# Tuning a minibinder against a Flavobacteriaceae response regulator

The target is a response regulator from Flavobacteriaceae, possibly just one domain of it, and the binder is a helical protein of 92 residues.

Target sequence: MEVLIFENEFVFLETAFNYVNDLFFNKAINFSVYTKSQDFKSFEKVNKYDAVIVDISLSVKSDLDGFGILKKLQSINYSSEKIIVMTGNHKIEESLNEKGLSNGYDILTKPIEIIALKEFLLKRKKIN

Starting binder: SLEEQLKILEKIKERLKGLLDEELVEEVYEELKKRVKKEYKEIKKEVDDFDEEKFAKFIIEQAAELVYQYLKEKGKDYIDEKKLLDIIEKVI

Backbone model:
Amino acid sequence: MEVLIFENEFVFLETAFNYVNDLFFNKAINFSVYTKSQDFKSFEKVNKYDAVIVDISLSVKSDLDGFGILKKLQSINYSSEKIIVMTGNHKIEESLNEKGLSNGYDILTKPIEIIALKEFLLKRKKIN
Amino acid sequence: SLEEQLKILEKIKERLKGLLDEELVEEVYEELKKRVKKEYKEIKKEVDDFDEEKFAKFIIEQAAELVYQYLKEKGKDYIDEKKLLDIIEKVI
């Protein structure tokens, strides 16, 4: 299972993601983590990923912020059901609506919960 | 055990007293305590014998992230996230 992650502060999340992989996925998930959108040079090949996790609060050094990445994925027809939005903001649905991104994304609230992360990843495994 | 994980939270609380004011320490501690109890119970339902050392590291990472977010809200965003994590990880 291939999972693409846009997150600038993954040092806080690394154990949680690896722990879910170990406990529930037999270490079978391959995580590809990028702190800046321009470091991922394969958007034309994004369909190889079974899930994309997008942190809305991506680094100011990133060419695209989290909303920009969501718009990019939408523009290239990456399935919105394979996208997980990661945020510390409980009002994120309003912000998504204002930007024309009201696609019913699954939202993983930070600080993340192990079982919630497992369920979201398992859902994407079942889609694929 | 959950009791051992809660003891780690007590050590984290003592470490945080040197970094944050008392009100913020209590706020972070109470949030962590709630999350530890919830997460430990939920994992135990699905996995009979899980790696509790890794659970403790997960707790420490959550503590570091919460502190980092609070410091940023207070305009004290000069603290390096890796350095903050190193400070809190010495609890283990």

The site spans two stretches of the target, roughly Asn8 to Phe24 and Lys110 to Glu119, each part loop and part helix. Every structure and binding effect here is a prediction, not a measurement. Each variant is compared with the reference, the best design up to that point.

## 1. Lys54Asn

The Lys54Asn variant is predicted to bind about as well as the starting design. In binder helix 3, Lys54 lies against target Tyr19 and forms a salt bridge with Asp22. Asparagine keeps only the tyrosine contact, suggesting that the bridge adds little. The reference stays.

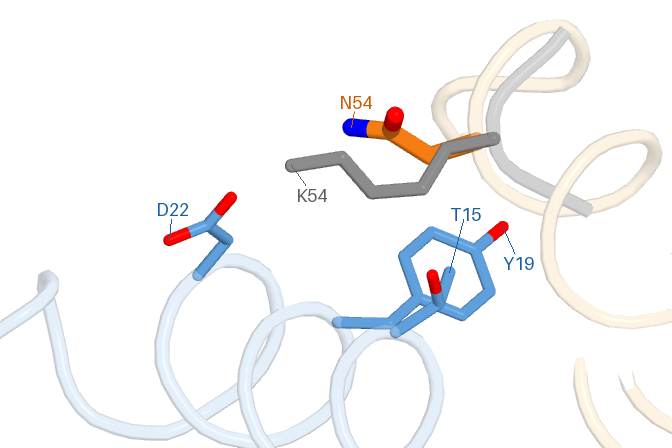
Lys54Asn beside target Thr15, Tyr19 and Asp22, with the old side chain gray, the new one orange and target residues blue. Dashes in these pictures mark polar contacts in a single prediction; the discussion ignores those that don't recur across predictions.

## 2. Lys54Glu + Ala64Leu

With Lys54Glu + Ala64Leu, the complex is expected to form less readily. Glu54 still touches target Tyr19 but brings a negative charge toward Asp22. Leu64 meets target Phe12, as alanine does, while binder Glu65 and Tyr68 lose that ring. Either repulsion or crowding could be responsible.

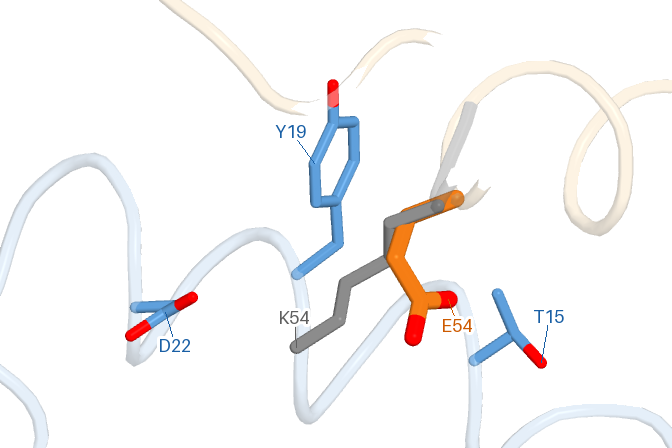
Lys54Glu beside target Thr15, Tyr19 and Asp22.

## 3. Lys54Met

The predicted effect of Lys54Met on binding is strongly positive. Methionine gives up the salt bridge and stretches across target Thr15, Asn18 and Tyr19. A flexible, nonpolar chain probably covers this helix face without the cost of shielding a charge from water. This becomes the reference.

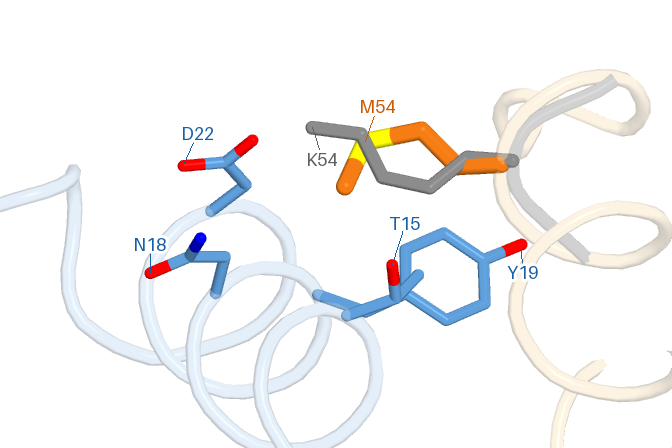
Lys54Met beside target Thr15, Asn18, Tyr19 and Asp22.

## 4. Glu61Thr

The Glu61Thr variant's computed affinity decreases. Glu61, in binder helix 3, touches target Phe12 and hydrogen-bonds to both the side chain and backbone of Thr15. Threonine retains only Phe12, apparently too short to reach the polar partners.

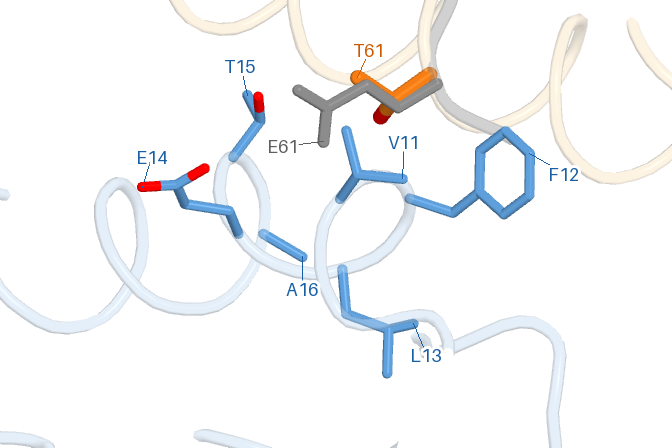
Glu61Thr beside target Phe12, Thr15 and their neighbors.

## 5. Arg35Tyr + Met54Ile

Carrying Arg35Tyr + Met54Ile, the binder is modelled to bind much like the reference. In helix 2, Tyr35 keeps arginine's contact with target Pro111 and adds Ile112, including a hydrogen bond to its backbone. Ile54 holds Tyr19 but loses Thr15 and Asn18. A gain may offset a loss, or both may be neutral. Neither is kept.

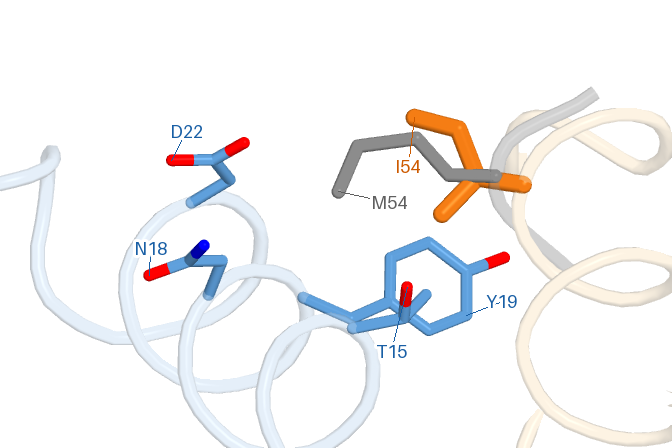
Met54Ile beside target Thr15, Asn18, Tyr19 and Asp22.

## 6. Lys38Leu

The Lys38Leu variant is predicted to bind worse. Lys38, in binder helix 2, forms a salt bridge with target Glu113, whereas leucine finds no lasting partner. Unlike position 54, this spot seems to need its charge.

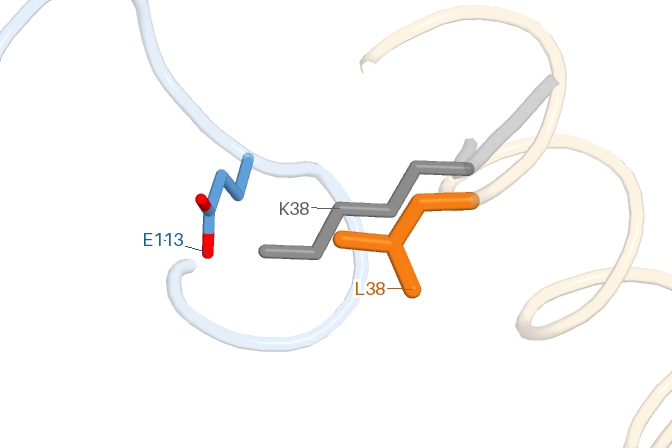
Lys38Leu beside target Glu113.

## 7. Lys57Gln + Glu61Met

After Lys57Gln + Glu61Met, the complex is expected to form less readily. Both sit in helix 3. Gln57 only grazes target Thr15, which lysine rests against, and Met61 touches Phe12 and Thr15 without glutamate's hydrogen bonds. Their loss would fit the Glu61Thr result, though Gln57 may share the blame.

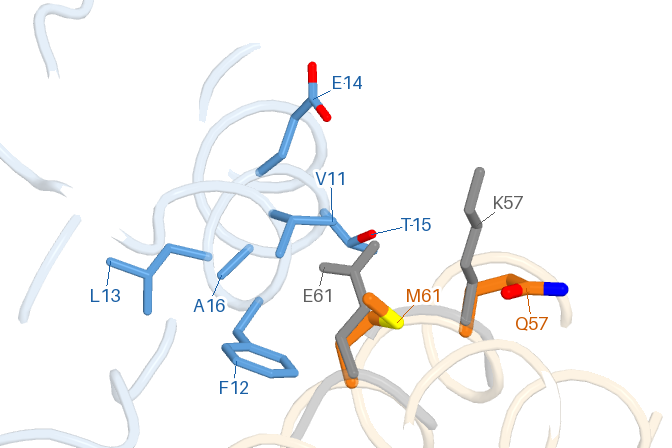
Lys57Gln + Glu61Met beside target Phe12, Thr15 and their neighbors.

## 8. Glu46Lys

The computed effect of Glu46Lys on binding is strongly negative. In binder helix 2, either side chain touches target Phe24, but the swap turns a salt bridge with Lys118 into a meeting of positive charges. Escaping the nearby negative Glu119 evidently does not compensate.

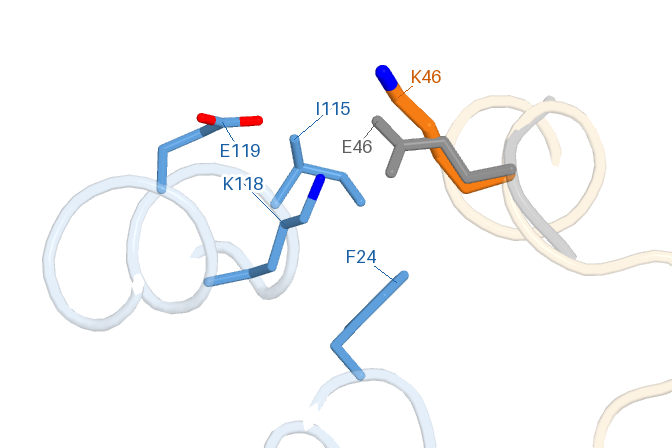
Glu46Lys beside target Phe24, Lys118 and Glu119.

## 9. Ile43Ala + Lys72Glu

The Ile43Ala + Lys72Glu variant's predicted affinity falls sharply. In the reference, Ile43 of helix 2 nestles against target Ile114, and Lys72 of helix 3 pairs with Glu9. The variant has no reliable bound structure to inspect, but lost hydrophobic bulk and a reversed charge are both plausible causes.

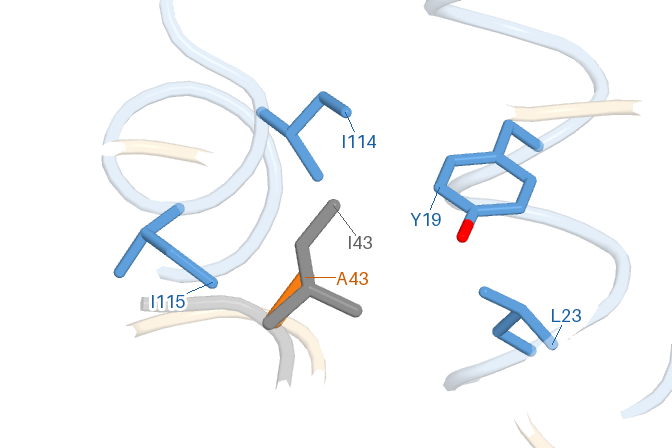
Ile43Ala beside target Tyr19, Leu23, Ile114 and Ile115.

## 10. Phe55Tyr + Gln69Glu

Carrying Phe55Tyr + Gln69Glu, the binder is modelled to bind far worse than the reference. In helix 3, Tyr55 preserves phenylalanine's contact with target Tyr19, while Glu69 replaces a hydrogen bond to Glu9 with like-charge repulsion. That is the more visible problem, although the added hydroxyl could also cost something.

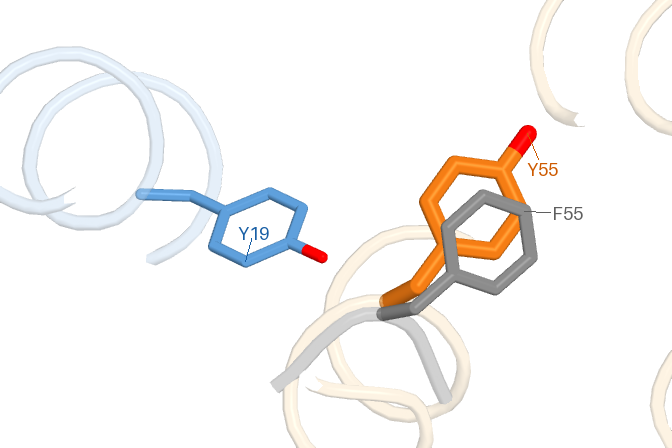
Phe55Tyr beside target Tyr19.

## 11. Glu65His + Glu81Gln

The Glu65His + Glu81Gln variant is predicted to bind better. His65, in helix 3, trades a salt bridge with target Lys110 for a hydrogen bond to Glu9, keeping Phe12 and adding Leu13. In helix 4, Gln81 removes a negative charge beside Glu9, hydrogen-bonds to the Asn8 backbone and touches Glu9, Val11 and Phe12. Less repulsion near Glu9 may explain the gain, but the mutations' shares are unknown. Both enter the reference.

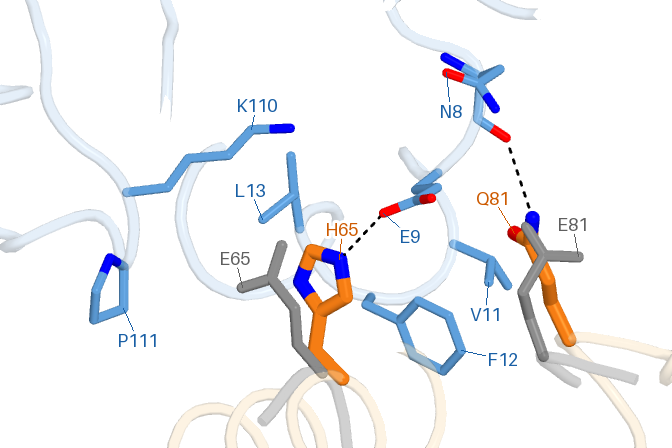
Glu65His + Glu81Gln beside target Asn8, Glu9, Val11, Phe12, Leu13 and Lys110.

## 12. Glu39Ser

With Glu39Ser, the complex is expected to form less readily. Glu39, in binder helix 2, lies against target Glu113 despite their matching charges and hydrogen-bonds to the Ile114 backbone. Serine makes no persistent contact, so glutamate's reach seems worth the repulsion.

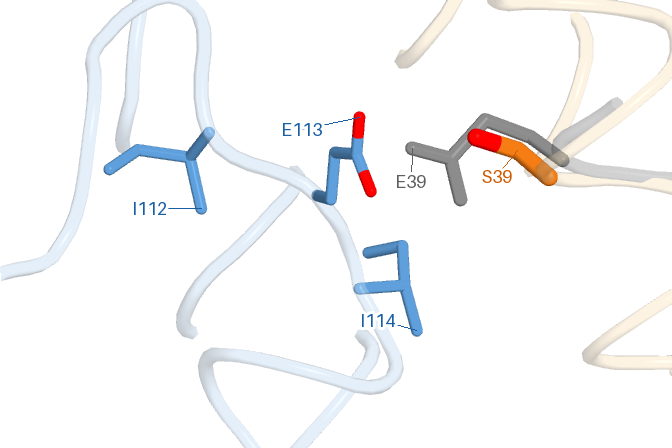
Glu39Ser beside target Ile112, Glu113 and Ile114.

## 13. Phe50Pro

The predicted effect of Phe50Pro on binding is positive. Both residues merely brush target Tyr19 and Leu23, so contacts do not explain the gain. Proline may stiffen the binder loop between helices 2 and 3. It joins the reference.

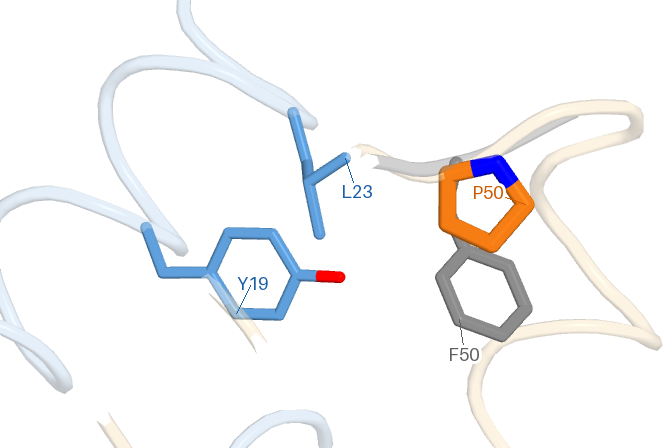
Phe50Pro beside target Tyr19 and Leu23.

## 14. Ile43Asp + Pro50Ile

The Ile43Asp + Pro50Ile variant's computed affinity decreases. Asp43 gains a hydrogen bond to target Tyr19 but abandons Ile114, and Ile50 only skims Tyr19. The cost could come from a charge in a hydrophobic spot, a looser loop, or both.

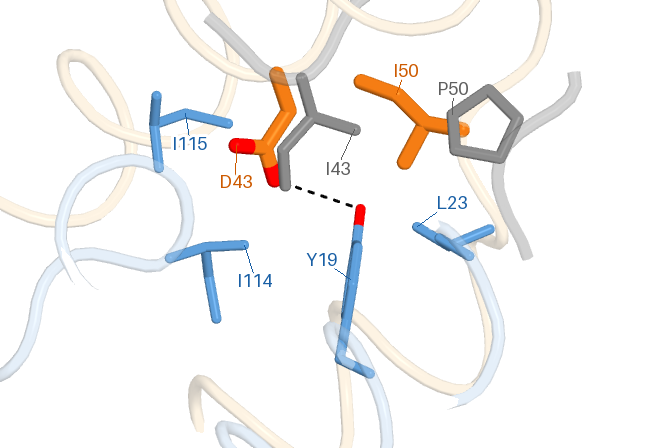
Ile43Asp + Pro50Ile beside target Tyr19, Leu23, Ile114 and Ile115.

## 15. Gln81Leu

Carrying Gln81Leu, the binder is modelled to bind worse than the reference. Leucine still touches target Glu9 and Phe12 but loses Val11 and the hydrogen bond to Asn8. Binder His65 and Lys72 also lose their bonds to Glu9. Being uncharged appears insufficient here: the amide may support a wider polar network.

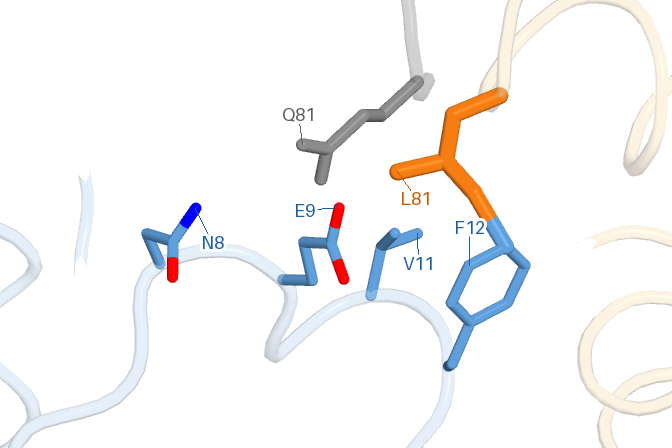
Gln81Leu beside target Asn8, Glu9, Val11 and Phe12.

## 16. Ile43Glu + Met54Thr

The Ile43Glu + Met54Thr variant is predicted to bind far worse. Glu43 still meets target Ile114, but sets a charge against its nonpolar side chain. Thr54 keeps only Tyr19, where methionine in the current reference also covers Asn18 and Asp22. Both changes reduce hydrophobic character, and either could dominate.

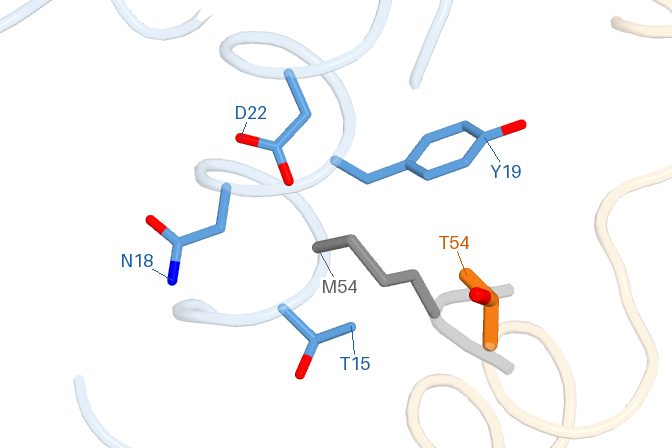
Met54Thr beside target Thr15, Asn18, Tyr19 and Asp22.

## 17. Leu85Tyr

After Leu85Tyr, the complex is expected to form less readily. Leu85, in binder helix 4, touches target Val11, and tyrosine adds Phe12. Binder Met54 slips away from Asp22, hinting that the bulkier ring shifts the fit, but the contacts give no clear explanation.

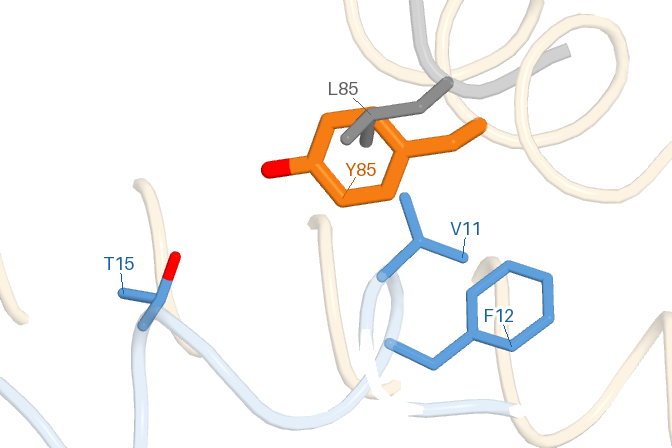
Leu85Tyr beside target Val11, Phe12 and Thr15.

## 18. Asp51Asn + Phe58Pro

The computed effect of Asp51Asn + Phe58Pro on binding is strongly negative. Asn51 loses the hydrogen bond from the binder's loop backbone to target Tyr19. Phe58 spans target Ala16 and Ile114, whereas Pro58 reaches only Thr15 and Ala16. Proline may also distort helix 3, making it the likelier cause, though it is not tested alone.

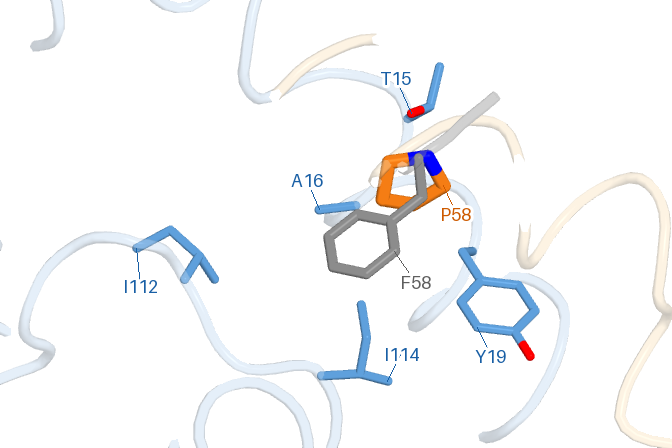
Phe58Pro beside target Thr15, Ala16, Tyr19 and Ile114.

## What this target wants

The best design carries Phe50Pro + Lys54Met + Glu65His + Glu81Gln. It is predicted to bind far better than the start, with a confidently modelled interface.

Final binder: SLEEQLKILEKIKERLKGLLDEELVEEVYEELKKRVKKEYKEIKKEVDDPDEEMFAKFIIEQAAHLVYQYLKEKGKDYIDQKKLLDIIEKVI

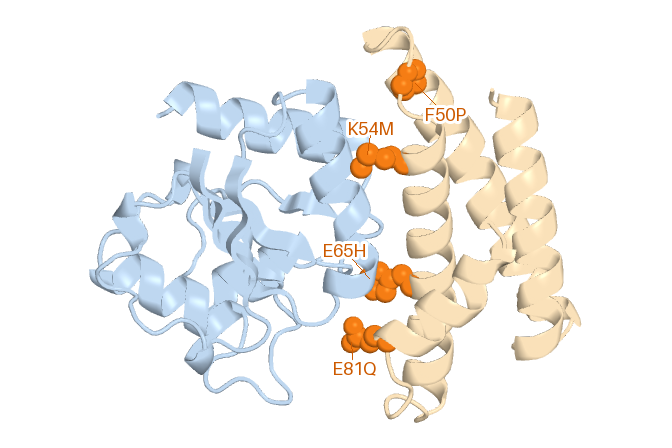
The final complex, with the target pale blue, the binder pale orange and side chains that differ from the start as orange spheres.

The predictions favor a nonpolar binder residue at 54, with methionine against target Tyr19 giving the largest gain, and proline at loop position 50. They also favor keeping hydrophobic Ile43 and Phe58 against target Ile114, although that evidence comes from paired mutations.

Around these, the favored binder side chains are polar and specific: Lys38 for target Glu113, Glu46 for Lys118, Glu39 for the Ile114 backbone and Glu61 for Thr15. Near target Glu9 and Phe12, the models prefer neutral hydrogen-bonding residues, namely His65 and Gln81 together, alongside the original Gln69 and Lys72.

The same predictions argue against adding acids near target Glu9, placing a positive charge opposite Lys118, or shortening the binder's hydrogen-bonding glutamates at 39 and 61. They also discourage leucine at 81, tyrosine at 85 and, less certainly, proline within helix 3.